Side-chain changes in a nanobody against a Sphingomonas DUF2147 domain-containing protein

The site on this DUF2147 domain-containing protein posed a mixed chemical problem. Its strands and loops set greasy valines, leucines and an isoleucine beside a histidine and two arginines, so a binder had to cover hydrocarbon while accommodating polar and charged groups. All structures and effects on binding described here were predicted by computation, not measured.

Target sequence: MDWKKPLFAAAALLAVAPSMAAASPLEGRWINPKHSVTVRIGACGPTMCGRVVDASPRAREKAAAGGTPNLIGTPLLTNLAAANGGWKGSVFVPDHNIRASANLKLLAPNQLKVQGCVLAGLLCRSQVWTRID

Starting nanobody: QVQLQESGGGLVEAGGSLRLSCLGSGLTDDFPVVGWFRQAPGKEREFVASIRTSDGSTNYADSVKGRFTISRDNAKNTVYLQMSSLKPEDTAVYYCAGARDPFDYVWGQGTQVTVSS

Co-folded model of the target and the binder:
Amino acid sequence: MDWKKPLFAAAALLAVAPSMAAASPLEGRWINPKHSVTVRIGACGPTMCGRVVDASPRAREKAAAGGTPNLIGTPLLTNLAAANGGWKGSVFVPDHNIRASANLKLLAPNQLKVQGCVLAGLLCRSQVWTRID
Amino acid sequence: QVQLQESGGGLVEAGGSLRLSCLGSGLTDDFPVVGWFRQAPGKEREFVASIRTSDGSTNYADSVKGRFTISRDNAKNTVYLQMSSLKPEDTAVYYCAGARDPFDYVWGQGTQVTVSS
């Protein structure tokens, strides 16, 4: 009884895996140092953004006085794109109704350095935001 | 307690000129940067021009380069914005500001500039 065994040709499956957007370590809920504003960062088309999901009454009053009457839902961080070990984009400052350039860097999984700069980087300040989720 | 007061706004035809003034006790001494911003109805406040108090270096928004000039007179605690070749899109309330950092500004009350076509 002779069995002809077909040779299995090892087809190199070039699996075209679906392009899955990798979850960014930046995604999540972040609170500012004063604990007055919470921002949810997530995907916004080809870039990432951060929208206000919670804010203290005082933060809402200051934002309204600066021209932002509905602080909840307002995008504070926009056009965040990967750059040199962190992210670059824009930050909106509702209290003063201005937009600055933003540089973001994770110092730890739950610590986010947010640097705002105006005047082509001549005047900068950093804050460390804390992940809450 | 720095209080800033803008003046020199008004109605001008396209192609015209205006000079804005910003007066404030300590304006040229107490802030690393002094500048002008503007806000049209329904828009965010946008940067126009700035001057660094330490060395007098200037910076301009691209939309105003070559048309606007910021200057100062430290003896008078005054900062100026000379605007020329004005366009209807320059219509806004113009604010003087002293800035200590990107999150810390002292503002004037604003002066209206209206450029008619």

Residues were numbered sequentially along each chain, without an antibody scheme. Each round changed the parent, meaning the best design up to that point.

Round 1 made the change F103E in the binder's CDR3, where phenylalanine lay against target V93 and R125. The prediction put the variant level with the parent, which was retained. Glutamate lost both contacts but hydrogen-bonded through its backbone to target H96, perhaps an even trade.

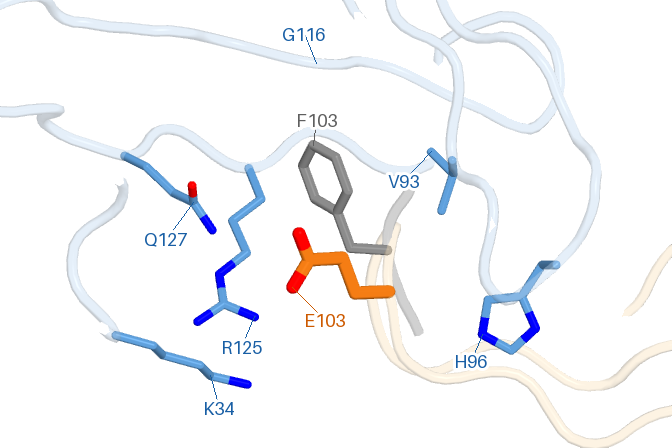
F103E near target V93, H96 and R125, with the old side chain gray, the new one orange and target residues blue. Each close-up shows one of several predicted models, with close polar atoms joined by dashes; the discussion ignores those that don't recur across predictions.

Round 2 tested D101P in CDR3, replacing an aspartate that rested on target R125 and formed a salt bridge with it. The variant came out behind in the prediction and could not be placed reliably on the target. Proline removed the charge and restricted the backbone, and either might have mattered.

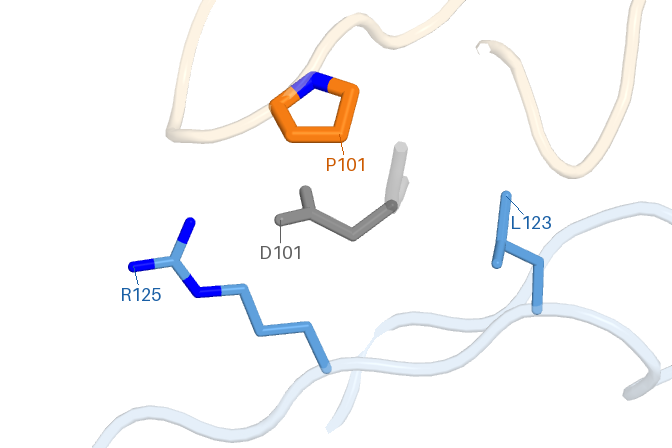
D101P, overlaid on the parent's pose, near target L123 and R125.

Round 3 paired R52T in CDR2 with D101R. Binder R52 had only grazed target L122, while D101 held the salt bridge to R125. Together they were expected to hurt binding, and no dependable pose emerged. Repulsion between the new arginine and target R125 was plausible, though not separable from the effect of R52T.

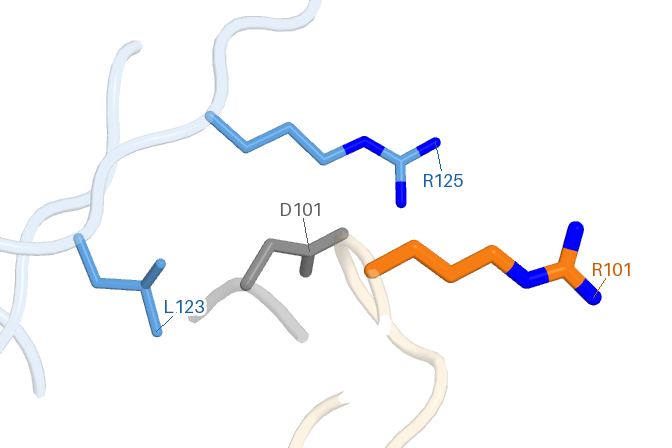
D101R, overlaid on the parent's pose, beside target L123 and R125.

Round 4 combined V33S in CDR1 with F103L. The valine had touched target L119, and the phenylalanine V93 and R125. This pair fell behind the parent in the prediction. Its placement was uncertain, so contacts could not explain the loss or assign it to either change.

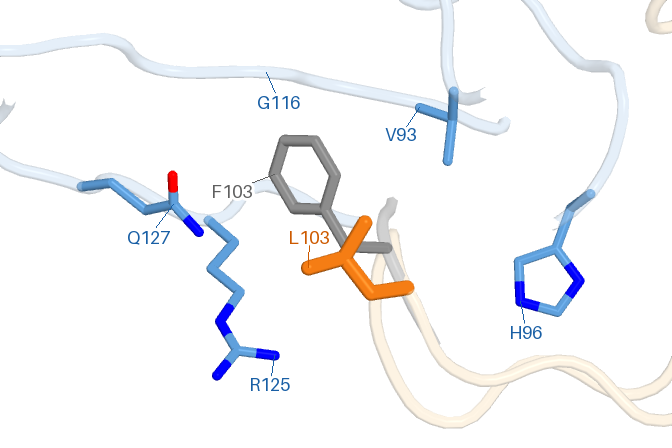
F103L among target V93, H96 and R125.

Round 5 introduced R100L and P102G in CDR3. The arginine had brushed target L123, whereas the proline nestled against G116, V118, L123, C124 and R125. Predicted binding suffered, and the model settled on no clear pose. Losing the proline's broad contact and rigidity seemed the likelier cause, but it was not tested alone.

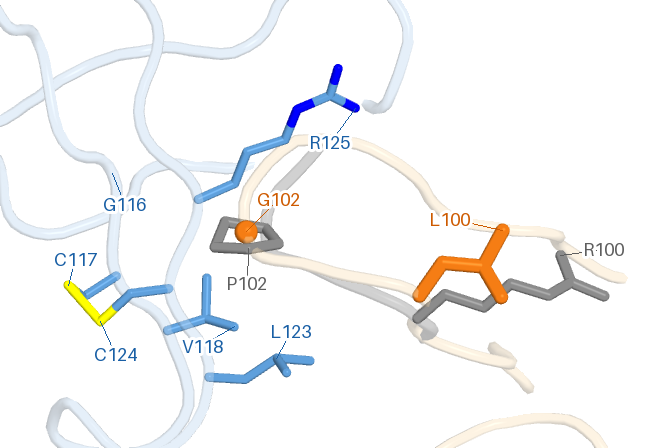
P102G and R100L beside target G116, V118 and L123 to R125.

Round 6 tried V33G alone, removing the CDR1 side chain that met target L119. It came out ahead in the prediction and became the parent. Glycine only skimmed target L119, L122 and L123, but binder P32 now reached L123, F47 reached A120 and Y105 reached V118. Less bulk apparently let the neighbors settle closer.

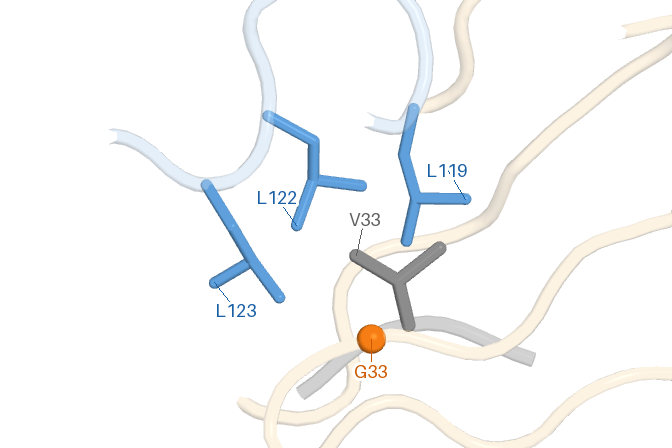
V33G facing target L119, L122 and L123.

In round 7, Y105H replaced a CDR3 tyrosine that covered target H96, I98 and V118. The change was expected to hurt greatly, and the complex was no longer modelled with confidence. A smaller, more polar ring probably suited this largely greasy patch poorly.

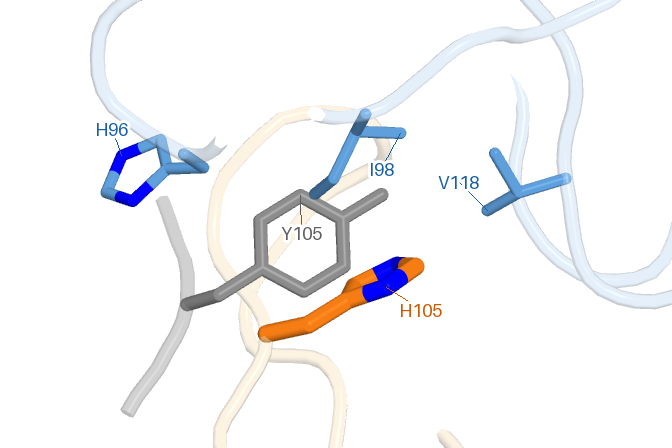
Y105H with target H96, I98 and V118.

In round 8, Y105F replaced the same tyrosine over target H96, I98 and V118. This variant came out far ahead in the prediction and was carried forward. Phenylalanine kept all three contacts, although binder P32 left target L123. Since only a hydroxyl had been removed, the patch seemed to prefer a wholly nonpolar side chain.

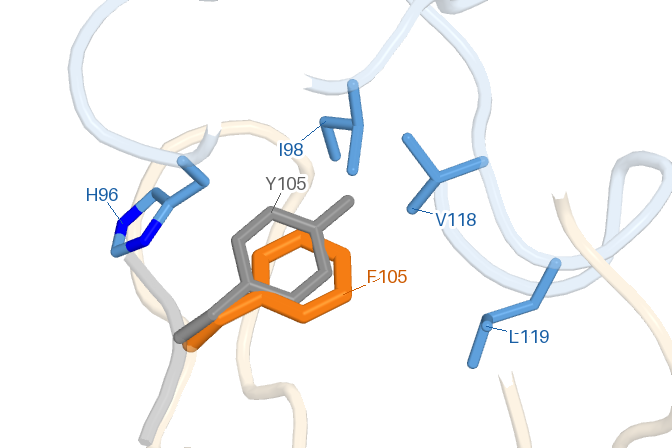
Y105F with target H96, I98, V118 and L119.

Round 9 returned to F103E, with the phenylalanine now resting on target V93 and R125 and bonding through its backbone to H96. This time the change was expected to help, and it was kept. Glutamate preserved the backbone bond and added a salt bridge to target R125. That bridge had been absent in round 1, suggesting that the intervening changes had positioned the loop for it.

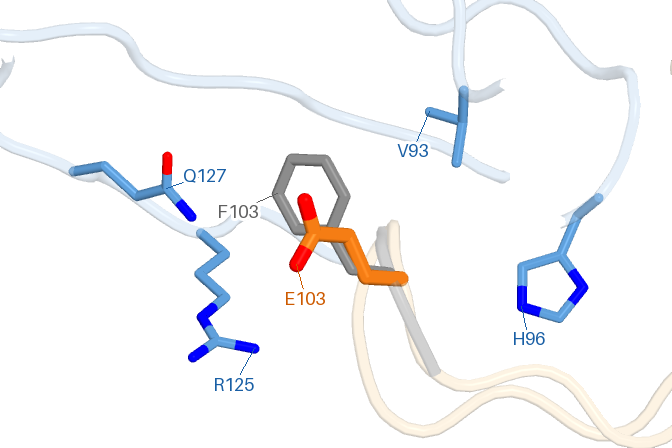
F103E near target V93, H96, R125 and Q127.

Round 10 combined D29S in CDR1 with S50G in CDR2. The aspartate had no lasting target contact, while the serine touched target L119 and hydrogen-bonded to its backbone. The pair moved ahead in the prediction and gave the next parent. S29 still made no steady contact, and G50 just skimmed target L122. However, binder R52 and N59 gained hydrogen bonds to the backbones of target L122 and A120, respectively, and N59 also leaned on L122. Binder P102 lost L123, and E103 lost its salt bridge. Extra room at position 50 may have drawn CDR2 closer, though neither change was isolated.

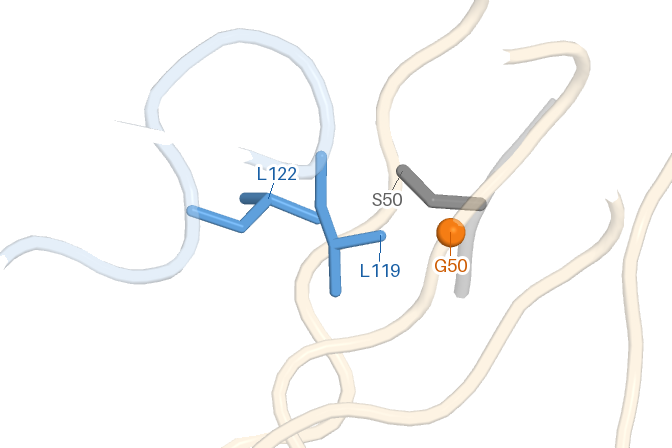
S50G beside target L119 and L122.

Round 11 examined F105L, where the ring covered target H96, I98 and V118 and the backbone bonded to H96. Predicted binding was essentially unchanged, and phenylalanine stayed. Leucine retained only the packing against H96 and I98, which suggested that nonpolar character mattered more here than aromaticity.

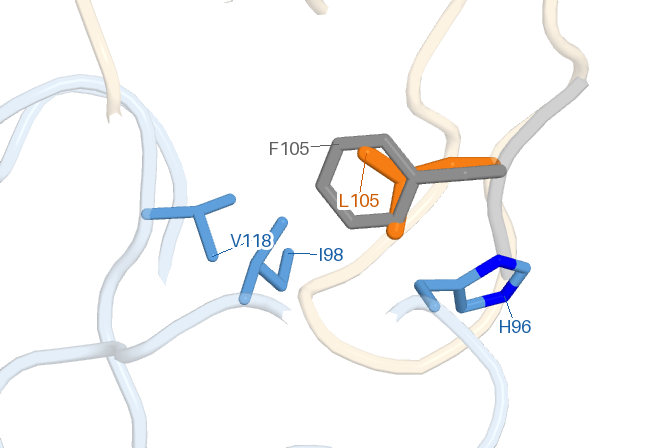
F105L against target H96, I98 and V118.

Round 12 made the change G50L at the CDR2 glycine that lightly touched target L122. The prediction left it far behind. Leucine did meet target L119 and L122, and binder P32 and P102 regained L123. But the hydrogen bonds from binder R52 and N59 to the target backbone disappeared, and framework R45 exchanged contact with target I98 for a backbone bond to N97. The added bulk probably held CDR2 away.

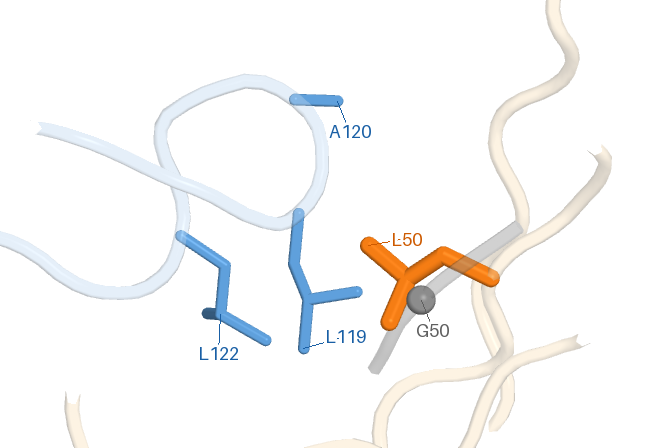
G50L near target L119, A120 and L122.

Round 13 brought I51T and T58K into CDR2. Both original residues had grazed target L122, and the isoleucine also L119. The variant tied with the parent in the prediction and was not adopted. The replacements made the same faint contacts, consistent with peripheral positions.

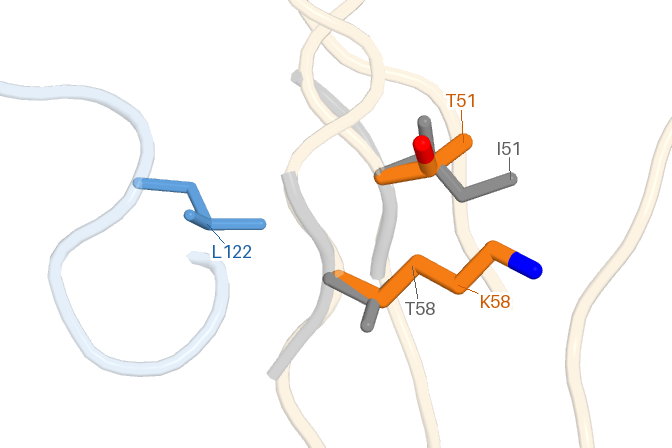
I51T and T58K with target L122.

Round 14 joined V34F in CDR1 with R52W. The valine had brushed target L119, and the arginine lay on L122 and bonded to its backbone. A large loss of binding was predicted. The nanobody took a different pose, with F34 skimming target L119 and L123, and W52 covering G116, V118 and L123 to R125, much of the surface that binder P102 had used. One or both large rings presumably fitted the earlier arrangement badly.

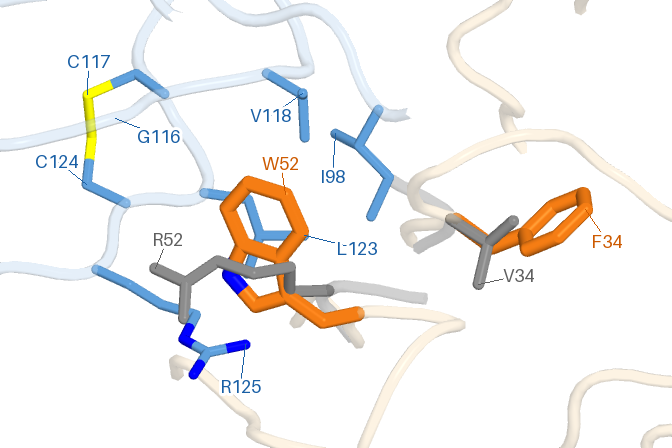
R52W and V34F, with the parent overlaid on the variant's pose, near target I98, G116 to V118 and L123 to R125.

Round 15 tested E103Q, at a glutamate then hydrogen-bonded to target Q127 and, through its backbone, to H96. It was expected neither to help nor to hurt, so glutamate remained. Glutamine made both bonds, implying that the charge was dispensable in this parent.

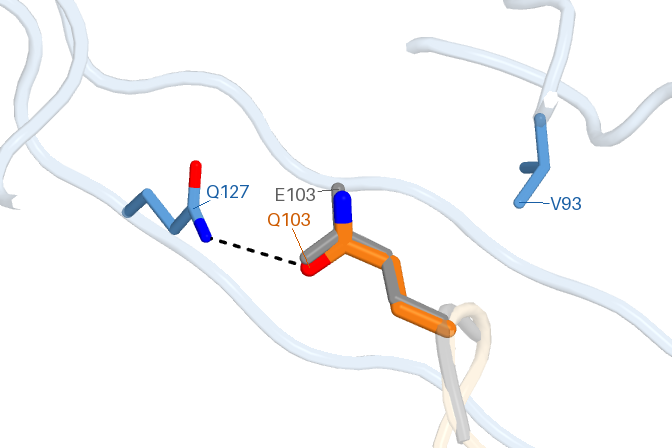
E103Q near target V93 and Q127.

Round 16 coupled G33T with D101Q. The glycine had lightly touched target L119 and L123, and the aspartate rested on R125. The pair came out behind in the prediction. T33 pressed on target L119 and L122, while Q101 scarcely reached L123 and R125. Binder E103 traded Q127 for a salt bridge with R125, and P102 traded G116 for L123, while R52 lost its packing on L122. Crowding at position 33 or looser contact at 101 could have been responsible.

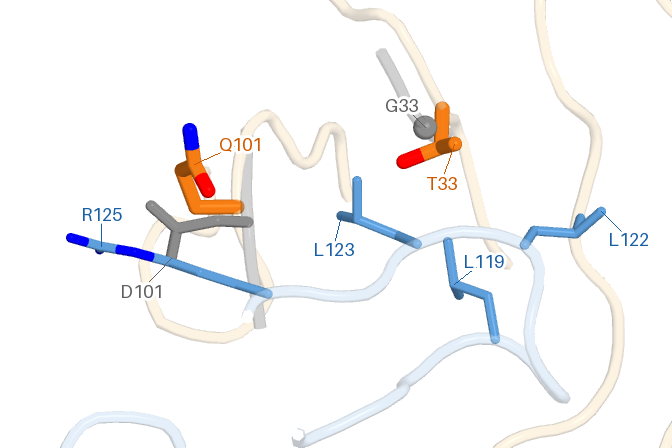
G33T and D101Q among target L119, L122, L123 and R125.

The best design overall was the parent from round 10, carrying D29S, V33G, S50G, F103E and Y105F. It came out far ahead of the start in the prediction, with a confidently modelled interface.

Final nanobody: QVQLQESGGGLVEAGGSLRLSCLGSGLTSDFPGVGWFRQAPGKEREFVAGIRTSDGSTNYADSVKGRFTISRDNAKNTVYLQMSSLKPEDTAVYYCAGARDPEDFVWGQGTQVTVSS

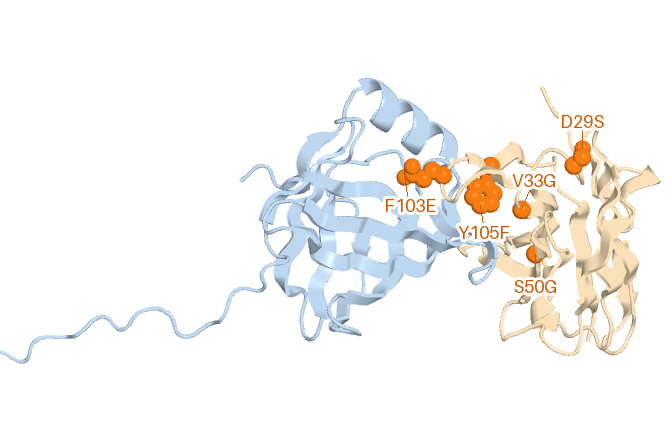
The whole final complex, with the target pale blue, the binder pale orange and side chains differing from the start as orange spheres.

For this target, the predictions favored a nonpolar residue at binder position 105, phenylalanine or leucine, over target H96 and I98. They favored glycine at 33 and 50, apparently making room for the target's L119 to L123 stretch and letting binder R52 and N59 bond to its backbone. Position 103 accepted glutamate or glutamine as a partner for target Q127. Binder D101 and P102 seemed worth keeping against the target strand bearing R125, since every variant that altered them fell behind, although most carried a second change.

The framework, never varied, supplied the rest of the modelled interface. Binder F37, R45, F47 and W107 together covered target H96, I98, L119 and A120, and E44 formed a salt bridge with target R99. The predictions argued against a polar ring at binder position 105, bulk at 50, proline at 101 and the pairing of large aromatics at 34 and 52.